# Fitting a helical minibinder to a DUF3575 domain-containing protein

How does a binder find its place on a surface made largely of leucine, valine, alanine and glycine? Such residues offer plenty of nonpolar area to bury, but no side-chain charges or hydrogen bonds to steer a partner. That is the problem posed by this site on a DUF3575 domain-containing protein, where a helix lies beside a set of strands. All structures and effects here are computed, and none comes from a measurement.

The target sequence: MKRATYLLSILGVLLFIGNTAKAQAPEYRPNYQFAAGLKFGGYENGVSAKYFMDEKTSLEAIAGLRSPHGLVITGLYELNVKAFNVEGFRFYYGFGAHLGAVGAGYYKRFNGDDQLYTGNKILLGADGVIGLEYVIPNSPIAVSLDLNPRLELATGPFFDIAPGLGVKYCFK

The starting 66-residue minibinder: QQKIIEIIFMIGMAEYILEIYEFMYDFIEDDEGDEELSEEEKEFLDFLKEKMEEEKKYIEELKAQL

Predicted structure:
Amino acid sequence: MKRATYLLSILGVLLFIGNTAKAQAPEYRPNYQFAAGLKFGGYENGVSAKYFMDEKTSLEAIAGLRSPHGLVITGLYELNVKAFNVEGFRFYYGFGAHLGAVGAGYYKRFNGDDQLYTGNKILLGADGVIGLEYVIPNSPIAVSLDLNPRLELATGPFFDIAPGLGVKYCFK
Amino acid sequence: QQKIIEIIFMIGMAEYILEIYEFMYDFIEDDEGDEELSEEEKEFLDFLKEKMEEEKKYIEELKAQL
């Protein structure tokens, strides 16, 4: 299987995030349907988008660059619950999967020695997520903090977990 | 003002997206020992090159609004 096939799948998610994020400048949207922005994780930094299929169910896609030479796409199916009866404040949890491409190098692990890859590798695994999100009043900005437990399967099996900080612009 | 914040935010996202396109391009071209690319790979690299140029122009347009 050629690396280009995996990268085409990754590109599809990235184009979805990038094109949607170039939309318009909306106002305060505590019950937004679509938001896109930046995601800074323990191992991966990049862009993300979140789309609500209904009032409680959302899909989140994250495309992150992983040091030293990697790219990981994560897709998450999330259930959202209003937190503390506060408008714009959500607790969310869910599960999903990730697909990545990494070059040779040492890659940080949550608990243990760095993971060595001696050549180009494809990452594939299962993910969970638990987090909090707050849409800042009088602004189109949502901030989030989460934990992303992850089971690496293609180059494993092994377990990792990473925190994440998200800052997204709410469009609808 | 909200418009300026939005533009800065869009620049940040666009710069990350550009870096991701560049990673994909380099990852495919850095296929060691193989100078012959498949037709699919050539088409994909051309597509990535076009997207990188589009993103660079978009970033410049956004910066000009500041």
């Amino acid at each position: 299987m050629k690396r280009a096939t995996y990268l085409l799948s990754i590109l599809g998610v990235l184009l979805f995030i990038g094109n949607t994020a170039k939309a318009q400048a909306p106002e305060y949207r505590p019950n937004y349907q679509f938001a896109a922005g930046l995601k800074f994780g323990g191992y991966e930094n990049g862009v993300s988008a979140k789309y609500f299929m209904d009032e409680k169910t959302s899909l989140e896609a994250i495309a992150g660059l992983r040091s030293p030479h990697g790219l990981v796409i994560t897709g998450l199916y999330e259930l959202n619950v209003k937190a503390f009866n506060v408008e714009g404040f959500r607790f969310y949890y869910g599960f999903g999967a990730h697909l990545g491409a990494v070059g040779a190098g040492y890659y940080k692990r949550f608990n243990g020695d760095d993971q060595l890859y001696t050549g180009n590798k494809i990452l594939l695994g299962a993910d969970g997520v638990i987090g909090l999100e707050y849409v800042i009043p009088n602004s189109p900005i949502a901030v989030s903090l989460d934990l992303n437990p992850r089971l690496e399967l293609a180059t494993g099996p092994f377990f990792d977990i990473a925190p994440g900080l998200g800052v997204k612009y709410c469009f609808k | 003002q909200q418009k300026i914040i939005e533009i800065i935010f869009m620049i940040g996202m666009a710069e990350y997206i550009l870096e991701i396109y560049e990673f994909m391009y380099d990852f495919i071209e850095d296929d060691e020992g193989d100078e012959e690319l498949s037709e699919e790979e050539k088409e994909f690299l051309d597509f990535l090159k076009e997207k990188m140029e589009e993103e660079k122009k978009y970033i410049e347009e956004l910066k000009a609004q500041l």

Each design is built from the best so far, the baseline, and judged against it. Substitutions always refer to the binder.

## The binder's first helix

Binder D31 has no steady contact with the target. Is the D31E variant a stronger binder? No, it is predicted to bind about as well, and the baseline stays. The longer acid only grazes target N120, apparently too little to matter.

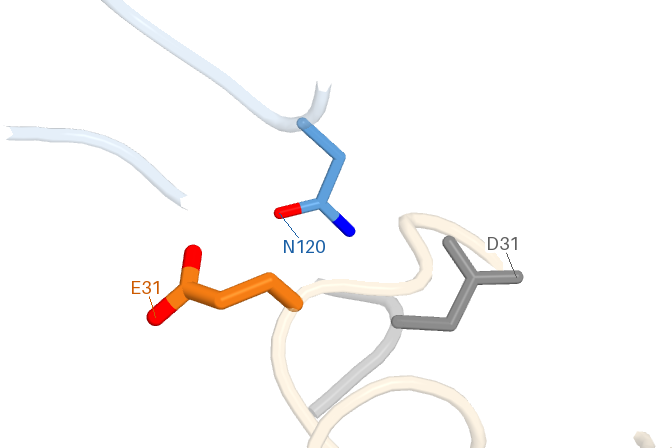
D31E beside target N120, with the old side chain gray, the new one orange and target residues blue. Here and below, any dashes link polar atoms that lie close in one sampled model; some don't hold up in repeat predictions, and the text doesn't count them.

Binder I20 sits among target L14, A63, L65 and L71, while Y58, on the binder's second helix, touches target K22. What's the likely effect of I20W with Y58G? A large predicted loss in binding. The variant cannot be placed reliably. Tryptophan may be too bulky, and glycine may loosen the second helix, but the two effects cannot be separated.

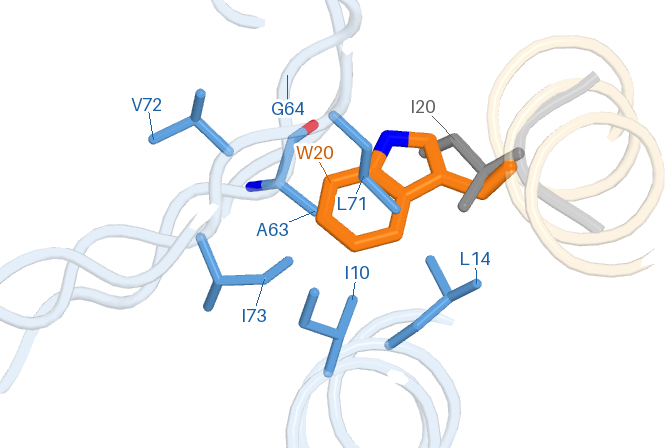
I20W laid onto the earlier pose, among target L14, A63, G64 and L71.

Binder F9 lies against target G37 and V167 through Y169, binder M10 against target K22, and binder Y16 against target L38, N45 through V47, and L65. True or false: F9A, M10E and Y16R, plus D31N at the unengaged position, would favor binding. False; they are predicted to disfavor it. No trustworthy pose emerges, plausibly because so much nonpolar surface is removed or exchanged for charge.

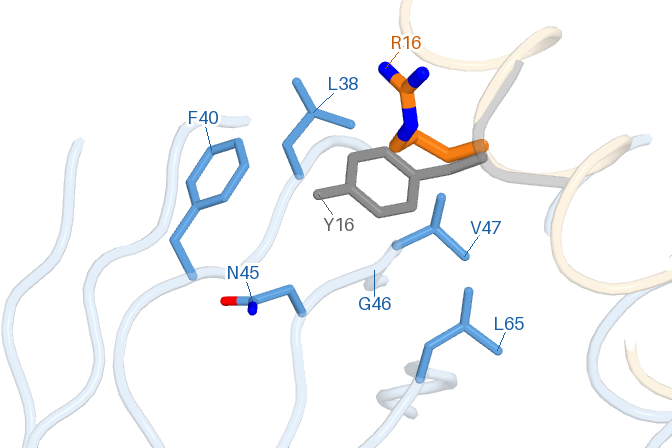
Y16R with target L38, N45, V47 and L65.

Return to binder I20, in its pocket by target L14, A63, L65 and L71. Is the I20L variant a stronger binder? No, it is predicted to be weaker. Its placement is uncertain, so contacts offer no explanation. Since leucine and isoleucine are isomers, the pocket seems sensitive to shape.

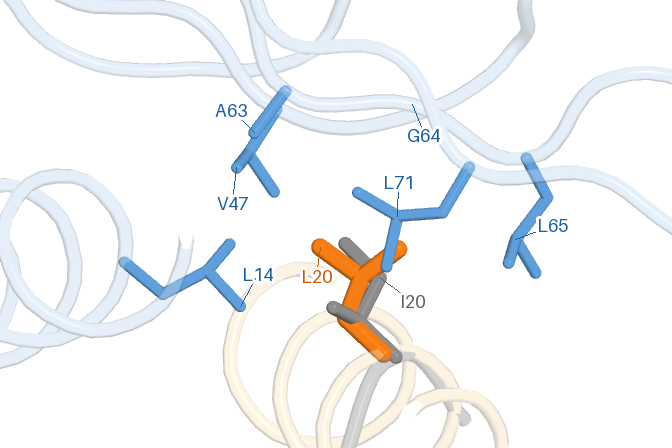
I20L among target L14, A63, L65 and L71.

Binder I28 rests on target L7. What's the likely effect of I28T? A predicted gain, and this design becomes the baseline. Threonine only brushes that leucine, but binder E32 now meets target N120 and hydrogen-bonds to its backbone, and binder E40 reaches target M1. The smaller side chain may let this end of the binder settle differently.

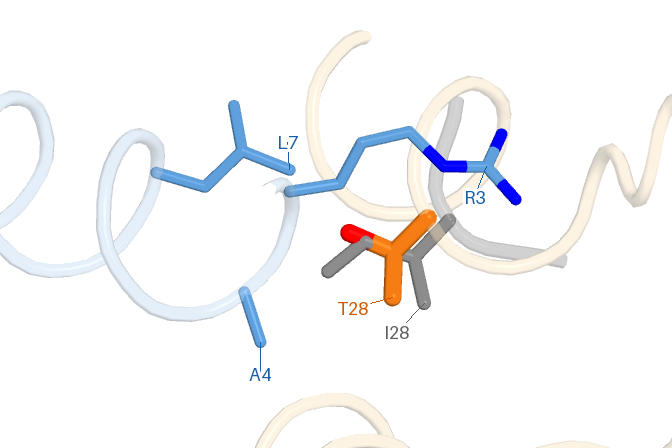
I28T near target R3, A4 and L7.

## The target's strands and neighboring loops

In this baseline, binder Y16 covers target L38, F40, N45, G46 and L65. True or false: Y16Q would favor binding. False; computed binding weakens. Of those partners, glutamine keeps only L38, and binder E19 loses target L65. A broad ring probably covers this patch in a way that a slim polar side chain cannot.

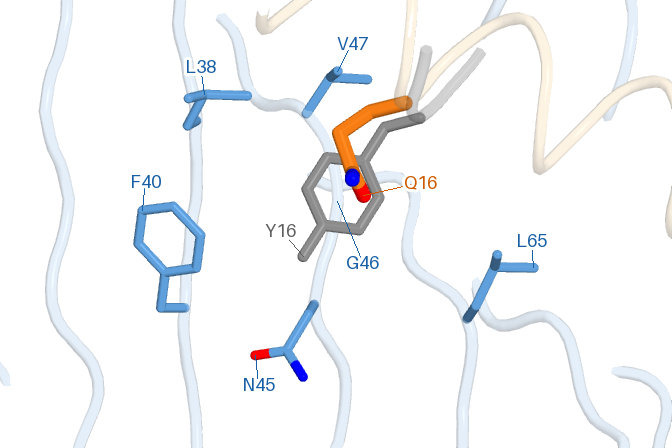
Y16Q against target L38, F40, N45, G46 and L65.

Binder F9 still contacts target G37, V167, K168 and Y169. Is the F9M variant a stronger binder? Yes, stronger in the prediction, so it is carried forward. Methionine retains all of those partners but G37, while binder Y58 leaves target K22. The contacts alone do not explain the gain, though a flexible chain may fit more comfortably than a rigid ring.

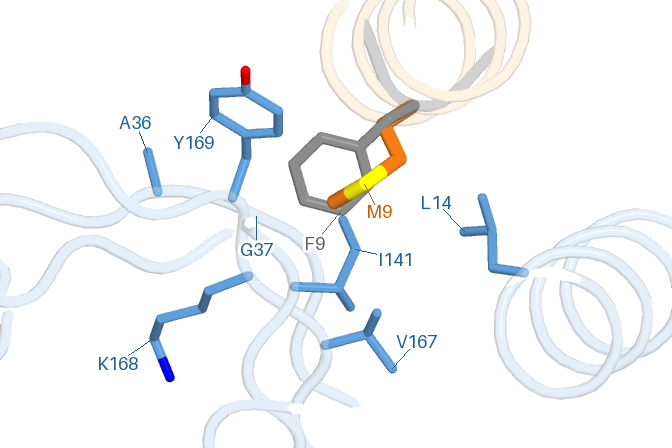
F9M beside target G37, V167, K168 and Y169.

With binder M9 resting on target V167, K168 and Y169, what's the likely effect of M9Y? A large loss in predicted binding. Tyrosine lies against target G37, L38 and V167 and hydrogen-bonds to the backbone of the latter two. Those bonds may not repay the cost of accommodating the ring and stripping water from its hydroxyl.

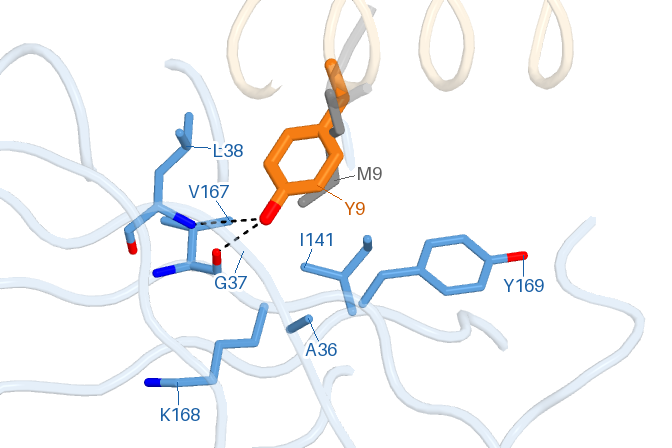
M9Y with target G37, L38, V167 and Y169.

Binder E6 touches and hydrogen-bonds to target Y169, and binder M24 meets target L71. True or false: E6Y with M24L would favor binding. True, as modelled, and both join the baseline. Binder Y6 spreads across target P26, Y169 and F171, while binder L24 keeps target L71. Nearby, binder I5 gains target P140 and Y169. A ring suits proline and aromatic neighbors, a plausible source of the gain, although neither substitution is tested alone.

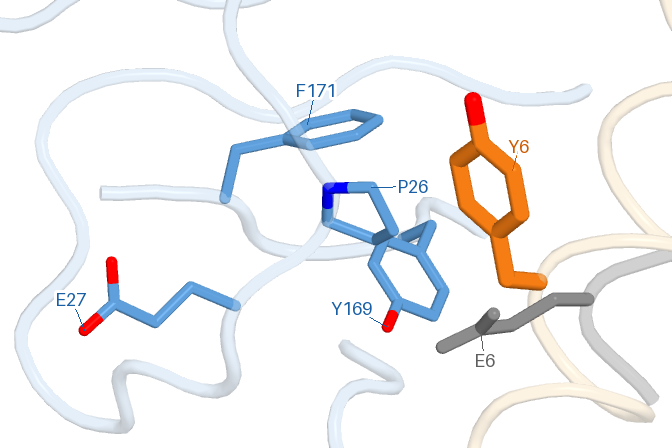
E6Y among target P26, E27, Y169 and F171.

## Where the target's helix meets its strands

Binder I17 touches target V47. Is the I17F variant a stronger binder? No, it is expected to bind about as well, so the baseline stands. The ring adds target L14, I17 and G18, but binder I20 loses target A63 and binder M9 loses target I141. The gains and losses may cancel.

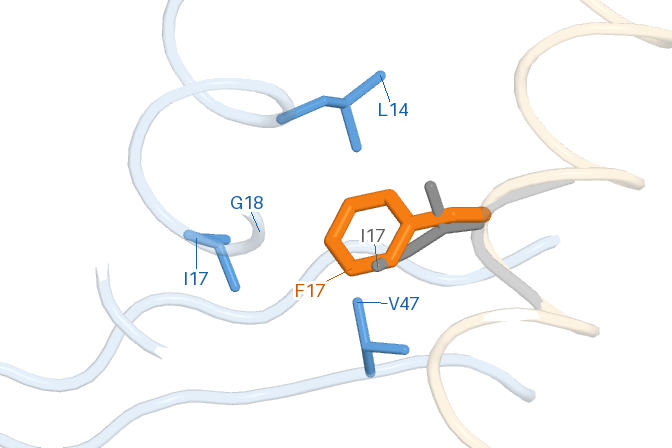
I17F facing target L14, I17, G18 and V47.

Now combine I17F with I20M, E32T and E55Q. Beforehand, binder I17 meets target V47, binder I20 meets target A63, L65 and L71, binder E32 bonds to target N120, and binder E55 has no steady partner. What's the likely effect? A predicted gain, and all four enter the baseline.

Binder F17 again reaches the target's helix, and binder M20 adds target L14 and G64. Binder T32 lets go of the target, Q55 skims target K22, and binder D31 now meets target R3. Since I17F alone changes little, the gain seems to need at least one companion. Perhaps unbranched methionine adapts to the space beside the ring.

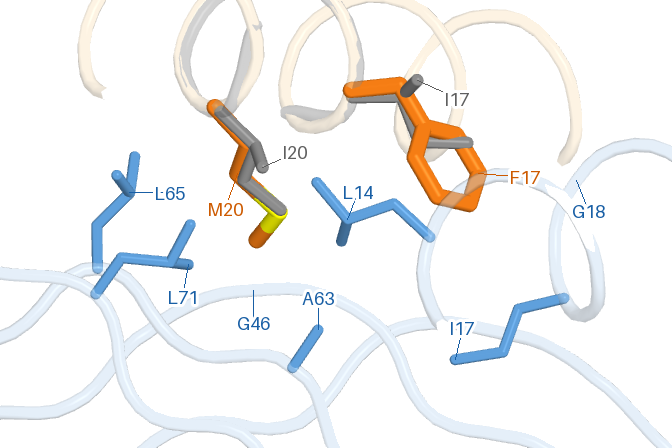
I20M and I17F with target L14, I17, G18, A63, L65 and L71.

Binder I5 and Y6 now cover the patch around target P140, Y169 and F171. Binder M20 fills its pocket, and binder L24 touches target I10, L11 and L71. True or false: I5L, Y6E, M20I and L24M together would favor binding. False; predicted binding falls sharply. Binder L5 merely grazes target I141, binder E6 keeps only target Y169, and binder I20 lacks target A63 and G64, while position 24 keeps its partners. Thinner packing in two regions probably contributes.

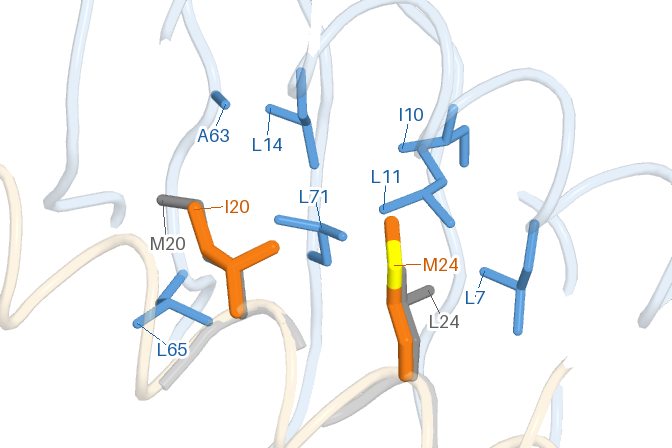
M20I and L24M among target I10, L11, L14, A63, L65 and L71.

## The binder's second helix

Binder L48 leans on target L11. Is the L48V variant a stronger binder? No, modelled binding is about the same, and leucine stays. The shorter valine hardly reaches that residue, while binder M20 picks up target G46. The contact from position 48 seems to contribute little.

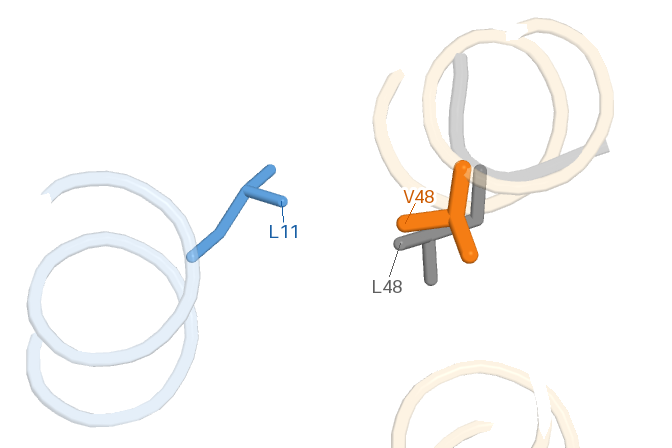
L48V next to target L11.

Binder F47 spans target L11 and L15, whereas binder K57 makes no lasting contact. What's the likely effect of F47L with K57A? No real change is predicted, and neither is kept. Binder L47 holds only target L11, and binder A57 remains unengaged. A smaller nonpolar residue may be enough at position 47.

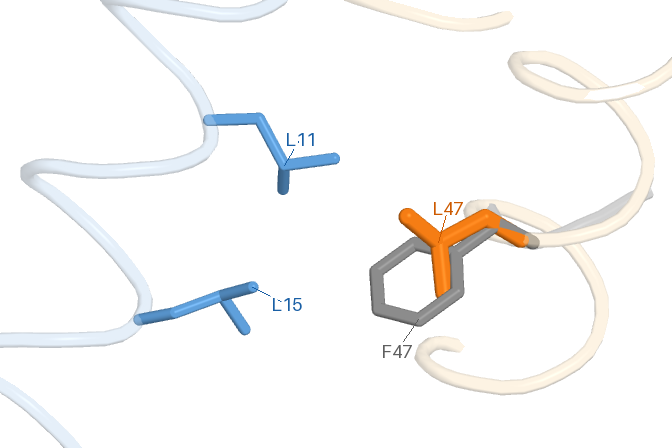
F47L beside target L11 and L15.

## Across the binding face

Binder M9 lies on target G37, L38, V167 and K168. Binder D31 now forms a salt bridge with target R3 and a hydrogen bond with target N120. True or false: M9S with D31Q would favor binding. False; the pair is expected to weaken it. Serine touches only target Y169. Glutamine still meets target R3 and hydrogen-bonds to the target's own Y6, but cannot form a salt bridge. Lost packing, lost charge pairing or both could be responsible.

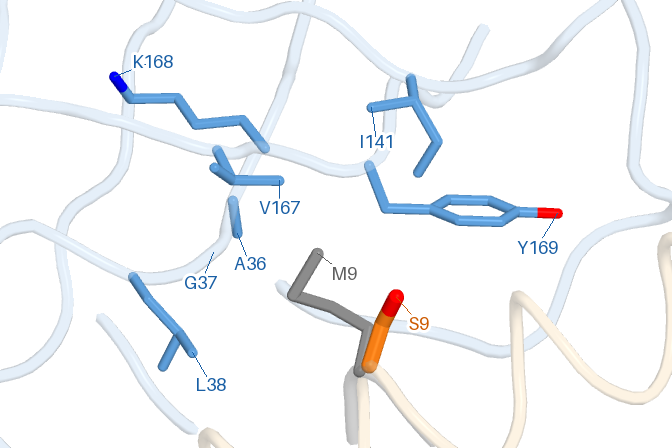
M9S with target G37, L38, V167, K168 and Y169.

Binder M10 contacts target A21 and K22, and binder L24 contacts target I10, L11 and L71. Binder K51 rests on target L15, and binder Q55 skims target K22. Is the variant with M10Q, L24I, K51E and Q55F a stronger binder? No, it is predicted to be far weaker.

The glutamine bonds to the backbone of target A21, and the isoleucine trades target I10 and L11 for L7. The glutamate stays on target L15, and the phenylalanine finds no steady partner. Binder Q2, I5 and Y6 also lose contacts, suggesting a shift that cannot be pinned on one substitution.

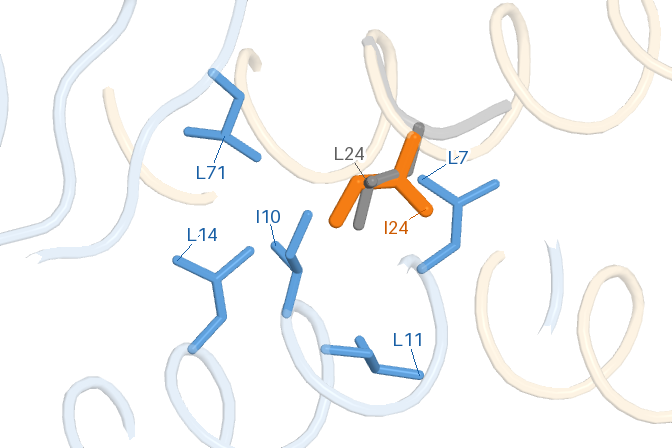
L24I among target L7, I10, L11 and L71.

Binder F17 bridges target L14, I17, G18 and V47, next to binder M20 on target L14, A63 through L65, and L71. What's the likely effect of F17S with M20L? A large computed loss. Serine only brushes target V47, leucine keeps methionine's partners, and binder I5 slips off target P140 and Y169. Removing the ring probably leaves a gap, but leucine fares poorly in I20L too and may share the blame.

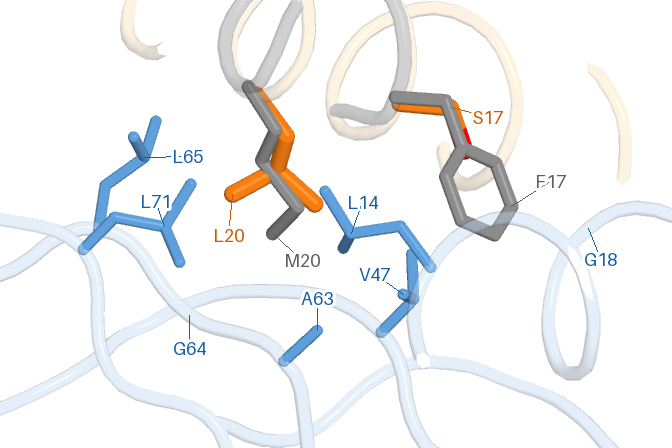
M20L and F17S with target L14, G18, V47, A63, L65 and L71.

Take binder F47 by itself, still against target L11 and L15. True or false: F47L would favor binding. False; predicted binding is essentially unaffected, and the baseline stays. Contact with target L15 again disappears, which suggests that K57A is not masking an effect in the earlier pair.

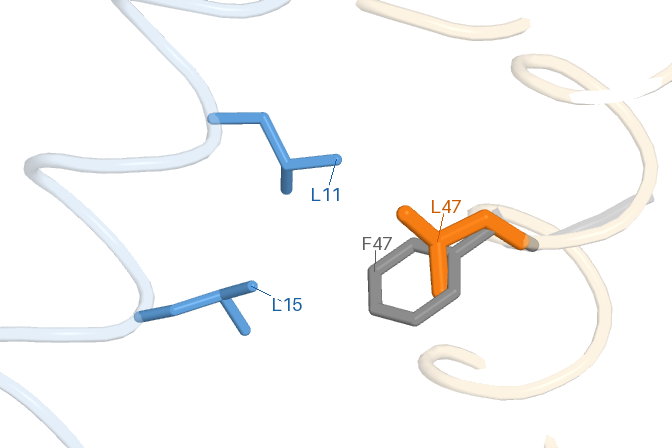
F47L facing target L11 and L15.

Binder Y6 touches target P26, Y169 and F171. Along the target's helix, binder Y21 covers target L11, L14 and L15, binder F44 covers target L7, L8 and L11, and binder K51 meets target L15. Is the variant with Y6F, Y21M, F44L and K51L a stronger binder? No, it is far weaker in the prediction. Binder F6 loses target P26, binder M21 has no steady contact, and binder L44 loses target L11, although binder L51 gains it. Reduced aromatic coverage is a reasonable explanation, with each substitution's share unknown.

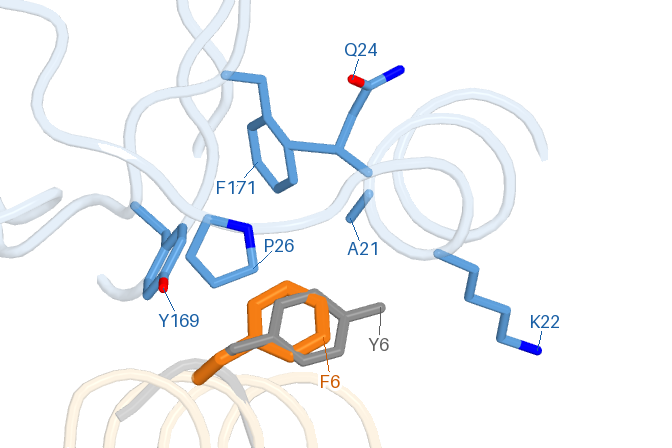
Y6F near target Q24, P26, Y169 and F171.

## The whole interface

The best design overall carries E6Y, F9M, I17F, I20M, M24L, I28T, E32T and E55Q. It is predicted to bind far better than the start, and its interface is modelled with confidence.

Its sequence: QQKIIYIIMMIGMAEYFLEMYEFLYDFTEDDTGDEELSEEEKEFLDFLKEKMEEQKKYIEELKAQL

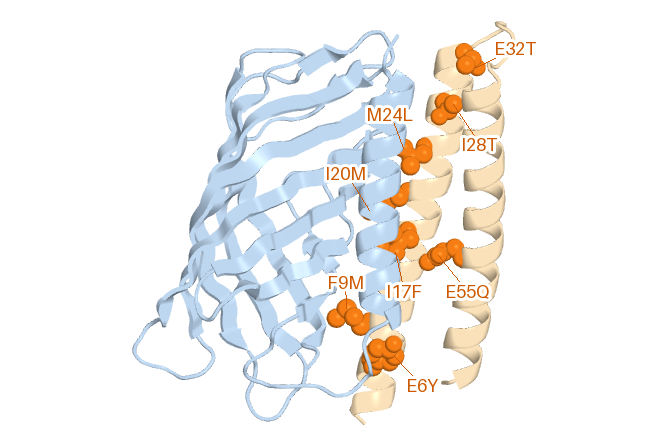
The whole final complex, with the target pale blue, the binder pale orange and side chains that differ from the start as orange spheres.

So what does this target want? The predictions favor a long nonpolar stripe on the binder's first helix. At one end, they favor binder I5 and Y6 against the patch around target P140, Y169 and F171, with flexible methionine at binder position 9. In the middle, they favor binder Y16 over target L38 and G46, and the combination of binder F17, M20 and L24 between the target's helix and strands. At the other end, they prefer threonine to isoleucine at binder position 28, with binder D31 placed to pair with target R3. Binder Y21 and F44 cover the leucines of the target's helix, while binder positions 47 and 48 tolerate smaller nonpolar residues.

The predictions disfavor tyrosine at binder position 9, glutamine at 16 and leucine at 20, each tested alone. Combined substitutions argue, less certainly, against very small residues at 9 or 17, tryptophan at 20, added charge within the stripe, and loss of the rings at 6, 21 and 44. Overall, they favor nonpolar side chains of the fitting shape over hydrogen bonds gained at the expense of that fit.